Target: C2H2-type domain-containing protein, possibly a single domain of it: MLVKEIVPTEQVIDILCDVCGRSTKTNFGTNQYGSLSADFGYGSRHDGERYLVHLCEMCFFGTLATMREMHRGEHMFDDDYEAANPDTFGRDYSNREII

Starting minibinder: NSLEGLNSFPLDLIVMVIRMYMKKLGMSEEEAARLIAKEFARYLGVDAEDLRRVVEEELRRRR

Modelled complex:
Amino acid sequence: MLVKEIVPTEQVIDILCDVCGRSTKTNFGTNQYGSLSADFGYGSRHDGERYLVHLCEMCFFGTLATMREMHRGEHMFDDDYEAANPDTFGRDYSNREII
Amino acid sequence: NSLEGLNSFPLDLIVMVIRMYMKKLGMSEEEAARLIAKEFARYLGVDAEDLRRVVEEELRRRR
């Protein structure tokens, strides 16, 4: 004989951008977002601090572009400076089938 | 997609980078806006000329 009980649980129903507050939900009901995260440990001034920021696509790619263009604008006339390729900057091409 | 998802935060970032290029590299506002709007458009996945017009309007509004 199976003994059953109804137990309420927390469920994630949406992911909002932490910068602009917009929903990251697509027309298909799934969420598409980037993130900024960190987990600082021994040797950091932020030892024991953990961060997770969710970003909508516009905020994520705006931030990504800003990092590259600010660094490039600061250094483009320096000797030996070579800017990161804009087509690949921040891209992760690694295989994700590791289980 | 078009500029549908563009909000004030990416625009603030674009203006900040434009102003840095003007100050550090001696670019005119027009030159910097053209360059930076093009670079950001490729990351944002939007049309570069559409973004440039919005950026130029925002620059006028802030003066």

All structures and binding effects described here come from prediction, and none was measured.

## Variant 1: Y43F/L44M

Swapping Y43F/L44M in the binder's second helix had a positive predicted effect. Y43 had rested against target L64, A65 and P86, hydrogen bonding to the P86 backbone. F43 gave up that bond but also reached target R68 and F89, suggesting that a nonpolar ring suits this largely hydrophobic patch. M44 kept leucine's contact with target F61 but not M58, and binder E39 gained a salt bridge to target R68. Neither swap could be credited alone, and both entered the working design.

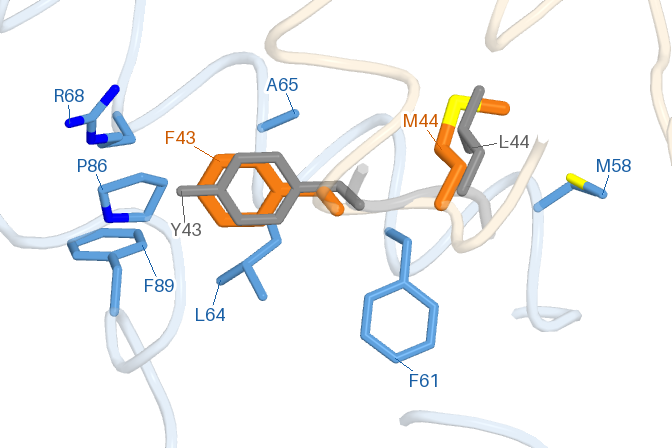
Y43F/L44M beside target M58, F61, L64, A65, R68, P86 and F89, with old side chains gray, new ones orange and target residues blue. Throughout, dashed lines are the polar contacts of just the one model drawn; the discussion ignores those that don't recur across predictions.

## Variant 2: P10I

The predicted effect of P10I, in the binder's first helix, was positive. Isoleucine lay against target M58 and C59, just as proline had, while binder N7, L13 and M20 lost contact with target C20, G62 and E74, respectively. These contacts did not explain the gain, though isoleucine may fit the nonpolar surface more closely. I10 was carried forward.

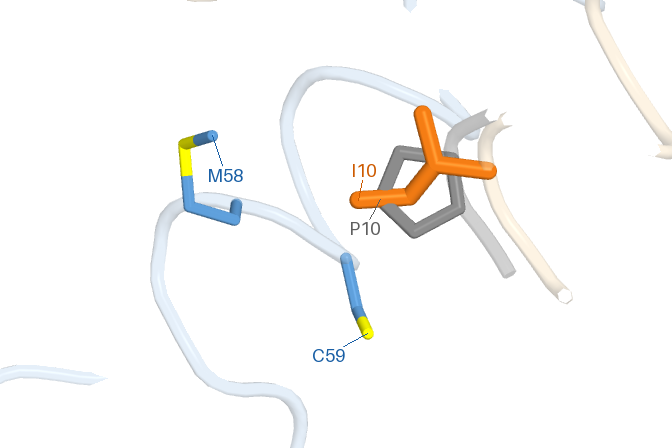
P10I next to target M58 and C59.

## Variant 3: F9V/Y21I

F9V/Y21I, both in the first helix, had a strongly negative predicted effect. Binder F9 had covered target V19 and C59, while Y21 had hydrogen bonded to the target's E69 side chain and the backbone of E69 and G73. With smaller, branched residues replacing both rings, the binder could not be placed reliably. Lost aromatic surface was a plausible cause, but the swaps could not be judged separately. Both were discarded.

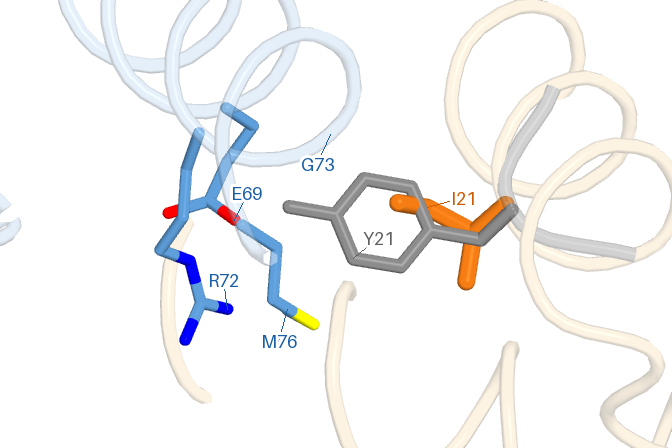
Y21I with target E69, R72, G73 and M76.

## Variant 4: F9Y/F40H

For F9Y/F40H, the predicted effect was positive. Binder Y9 preserved the packing on target V19 and C59 and added a hydrogen bond to T63. In the second helix, H40 still covered target G62, A65 and T66, and now hydrogen bonded to the side chain and backbone of T66. Binder L13 and V17 also gained contact with T66, and Y21 bonded to target R72.

Each new ring thus kept its footprint while offering a polar group to a threonine, which probably helped, although their separate shares were unknown. Both joined the working design.

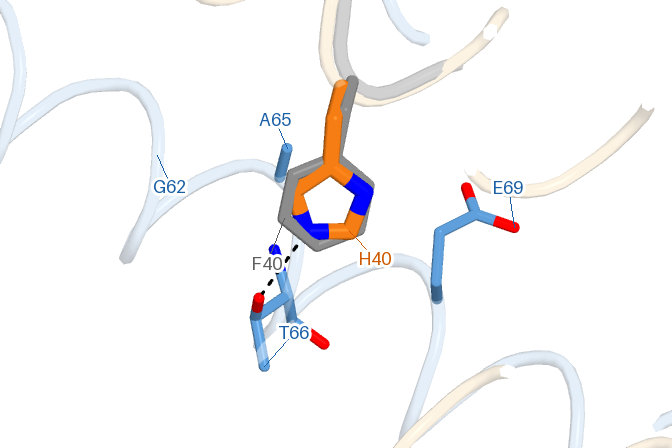
F40H among target G62, A65, T66 and E69.

## Variant 5: E4D

E4D, in the binder's opening loop, was predicted to be neutral. Aspartate made the same salt bridge to target R22 as glutamate, so the loop apparently accommodated a shorter acid. The working design kept E4.

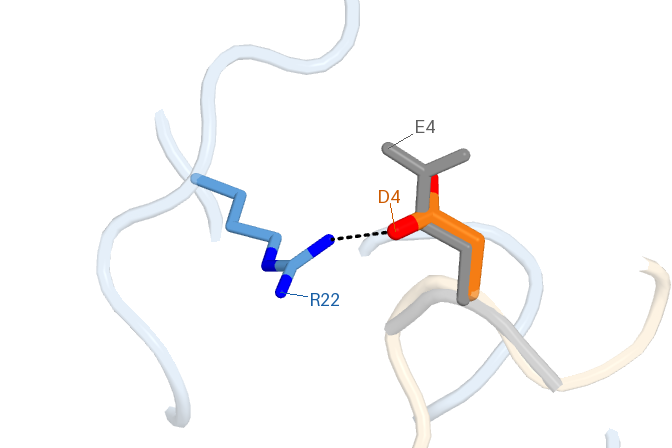
E4D beside target R22.

## Variant 6: Y21F/E39Q

With Y21F/E39Q, predicted binding was essentially unchanged. Binder F21 lost tyrosine's hydrogen bonds but lay against target R72 and G73, and M16 reached target M70. In the second helix, Q39 replaced the salt bridge to target R68 with a hydrogen bond and removed a negative charge near target E69. Gains and losses may have balanced, and neither swap was kept.

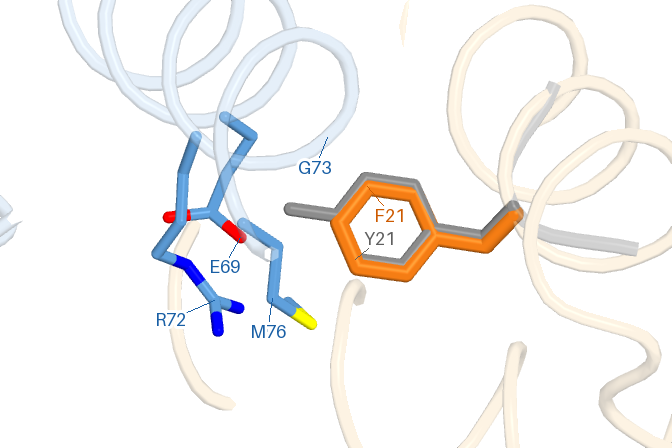
Y21F with target E69, R72, G73 and M76.

## Variant 7: L35A/F43Y

The second-helix pair L35A/F43Y had a negative predicted effect. Binder L35 had only grazed target R72, and alanine made no lasting contact. Y43 hydrogen bonded to target R68 and the P86 backbone but lost phenylalanine's contact with F89. The extra bonds therefore did not deliver a better design. The hydroxyl may have suited this patch poorly, or trimming L35 may have loosened the binder's own fold. Both swaps were dropped.

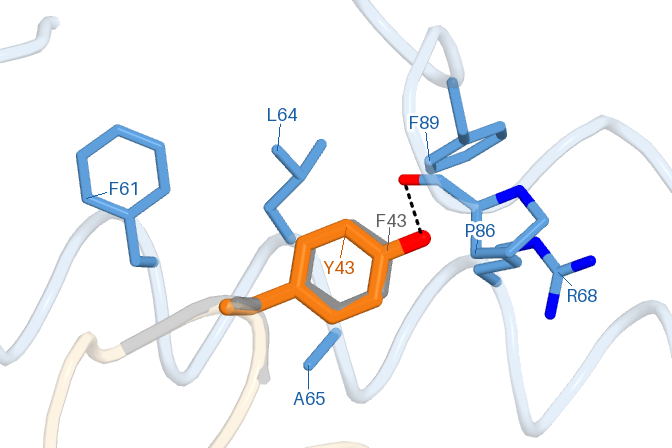
F43Y among target F61, L64, A65, R68, P86 and F89.

## Variant 8: E4D/E39Q

The predicted effect of E4D/E39Q was negligible. Binder D4 maintained the salt bridge to target R22. Q39 still leaned on target E69, but this time made no bond to R68, suggesting that this link added little overall. The working design stayed as it was.

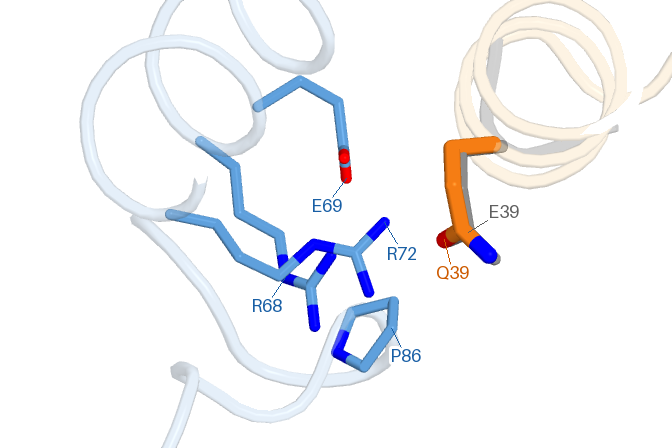
E39Q near target R68, E69, R72 and P86.

## Variant 9: E4R/I10E

E4R/I10E produced a strongly negative predicted effect. Binder E4 had paired with target R22, and I10 had covered target M58 and C59; after the swaps, no dependable binding arrangement emerged. Arginine would be expected to repel R22, and burying glutamate against nonpolar residues would cost it its surrounding water. Either could have been responsible, and neither was retained.

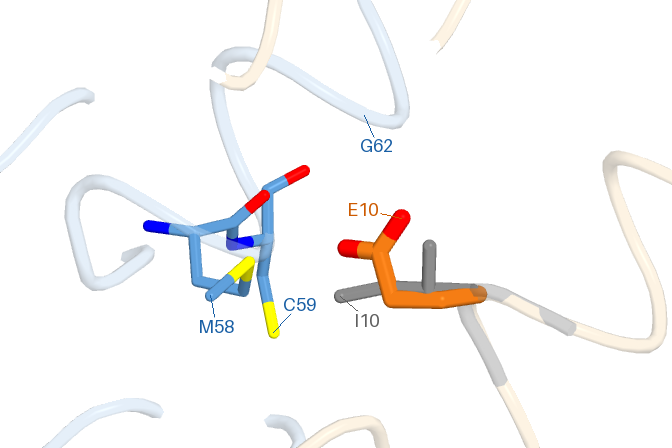
I10E beside target M58, C59 and G62.

## Variant 10: D50E

D50E made no appreciable difference to predicted binding. The position lay in the binder's third helix, where neither acid touched the target consistently, so a conservative swap had little to alter. D50 remained.

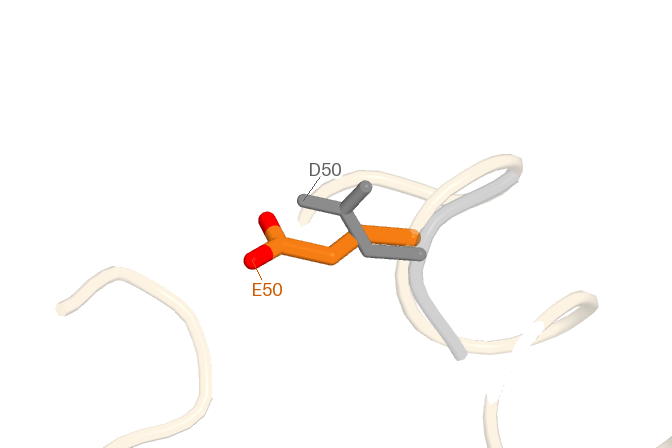
D50E, with no target residue close enough to be drawn.

## Variant 11: Y21L

On its own, Y21L had a strongly negative predicted effect. Binder Y21 had packed on target G73 and hydrogen bonded to E69, R72 and G73, whereas leucine held no stable contact. Binder E39 also lost its packing on target E69. New contacts from binder V17 to E69 and from K24 to the G73 backbone did not compensate.

Since phenylalanine had been tolerated in variant 6, the missing ring was a likelier cause than the missing hydroxyl. The working design retained Y21.

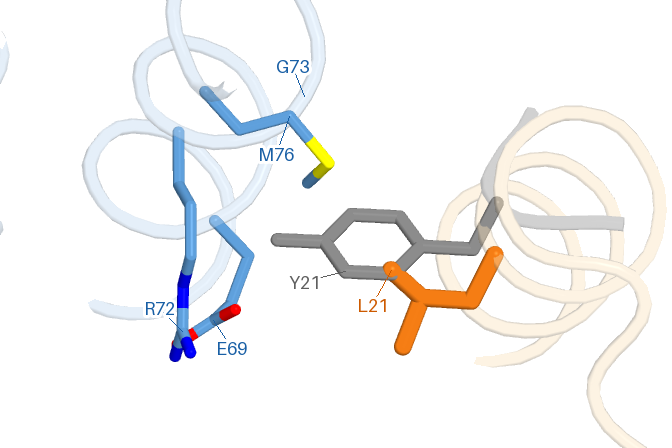
Y21L with target E69, R72, G73 and M76.

## Variant 12: Y21F/K38R

The predicted outcome of Y21F/K38R was neutral. Binder F21 again exchanged hydrogen bonds for packing against target R72 and G73. At position 38 in the second helix, neither lysine nor arginine engaged the target steadily. The pair was not adopted.

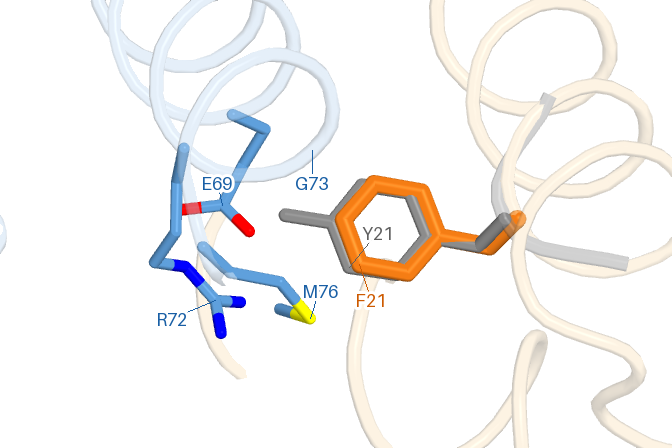
Y21F alongside target E69, R72, G73 and M76.

## Variant 13: E39Q

Tested alone, E39Q had no clear predicted effect. Glutamine kept the packing on target E69, which binder V17 now touched too, but lost the salt bridge to target R68. Glutamate had been both attracted by R68 and close to the like charge of E69, so removing its charge may have cancelled a benefit and a penalty together. E39 stayed.

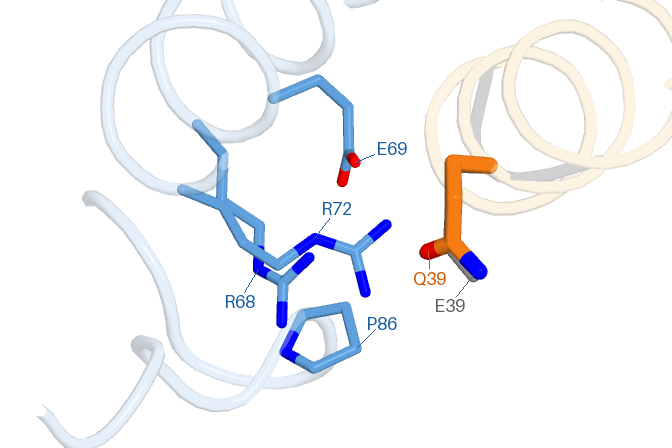
E39Q with target R68, E69, R72 and P86.

## Variant 14: E4D/Y21F

Combining E4D/Y21F left predicted binding about level. Binder D4 paired with target R22, and F21 rested on target R72 and G73 without tyrosine's hydrogen bonds. Binder M16 gained contact with target M70, while V17 lost T66. Preserving the charge and the ring seemed sufficient, but brought no advantage, and the working design was unchanged.

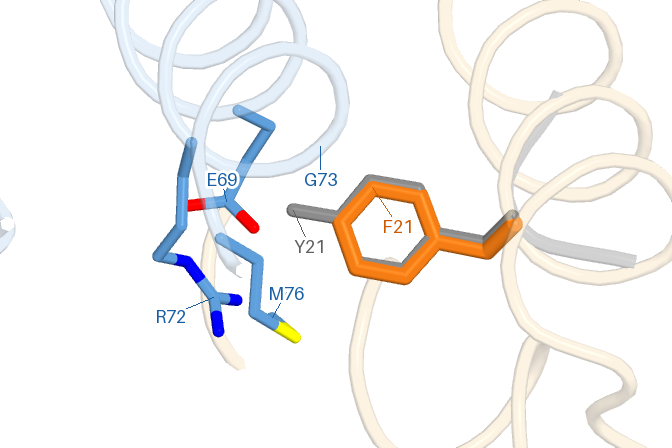
Y21F near target E69, R72, G73 and M76.

## Variant 15: Y21F

Y21F by itself was neutral in the predictions. The binder's ring packed on target R72 and G73, and losing the hydrogen bonds carried no evident net cost. Set against Y21L, this supported the inference that the site needs a broad, flat side chain, well suited to lying over a glycine. Tyrosine was left in place.

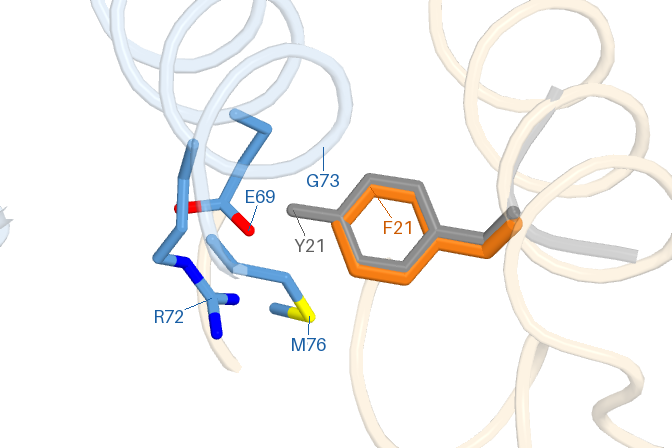
Y21F shown with target E69, R72, G73 and M76.

## Variant 16: Y9A

For Y9A, the predicted effect was strongly negative. Binder Y9 had covered target V19 and C59 and hydrogen bonded to T63, but alanine merely brushed V19. Binder I10 lost target M58 and V17 lost M70, despite new contacts from M16 to target M70 and M20 to E74. The large ring appeared to anchor this end of the first helix, and the swap was discarded.

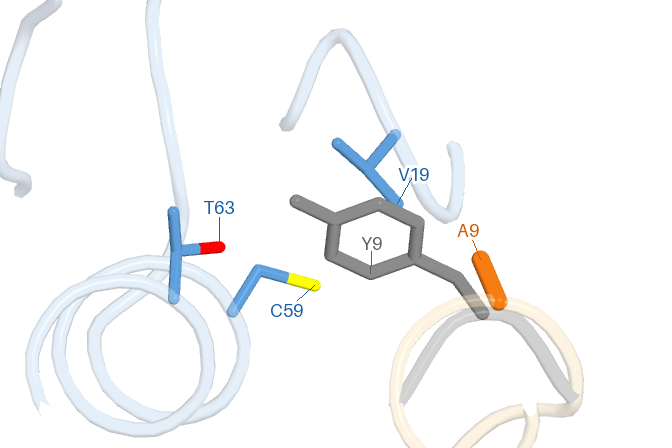
Y9A beside target V19, C59 and T63.

## The final design and the target's preferences

The best design was variant 4, carrying F9Y/P10I/F40H/Y43F/L44M. Its interface was modelled with confidence, and its predicted binding was far better than that of the starting design.

Final sequence: NSLEGLNSYILDLIVMVIRMYMKKLGMSEEEAARLIAKEHARFMGVDAEDLRRVVEEELRRRR

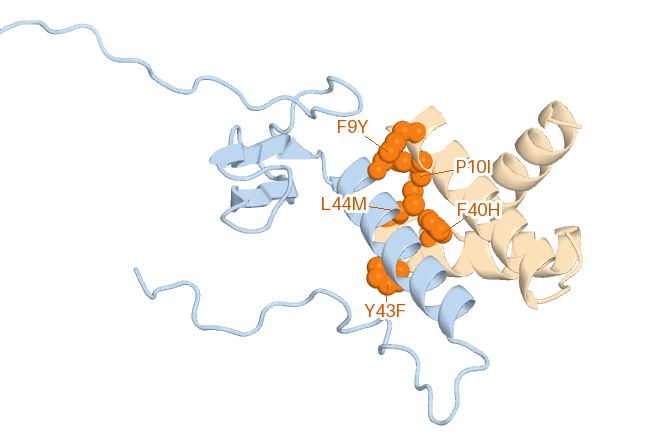
The whole final complex, with the target pale blue, the binder pale orange and side chains that differ from the start as orange spheres.

The predictions favored a binder that laid two helices against the target's helical stretch from M58 to E74. The clearest needs were large aromatic residues at binder positions 9 and 21: tyrosine over target V19 and C59, within reach of T63, and tyrosine or phenylalanine over target G73. Isoleucine at position 10 was preferred to proline against target M58 and C59.

In the second helix, the favored combination had H40 bonding to target T66, F43 in the patch from target F61 to F89, and M44 beside target M58 and F61, although each was only tested alongside another swap. Either acid served at binder position 4 opposite target R22, and position 39 accepted glutamate or glutamine. Binder L13, V17, M20 and L25 added nonpolar packing, and K24 and R42 paired with target E74 and D87, but none of these was varied.

The predictions argued most directly against replacing the rings at 9 and 21 with small or aliphatic side chains. They also disfavored a positive charge at 4 combined with an acid at 10, and tyrosine at 43 combined with alanine at 35. Overall, they favored keeping the ring packing intact and adding hydrogen bonds where that packing was preserved.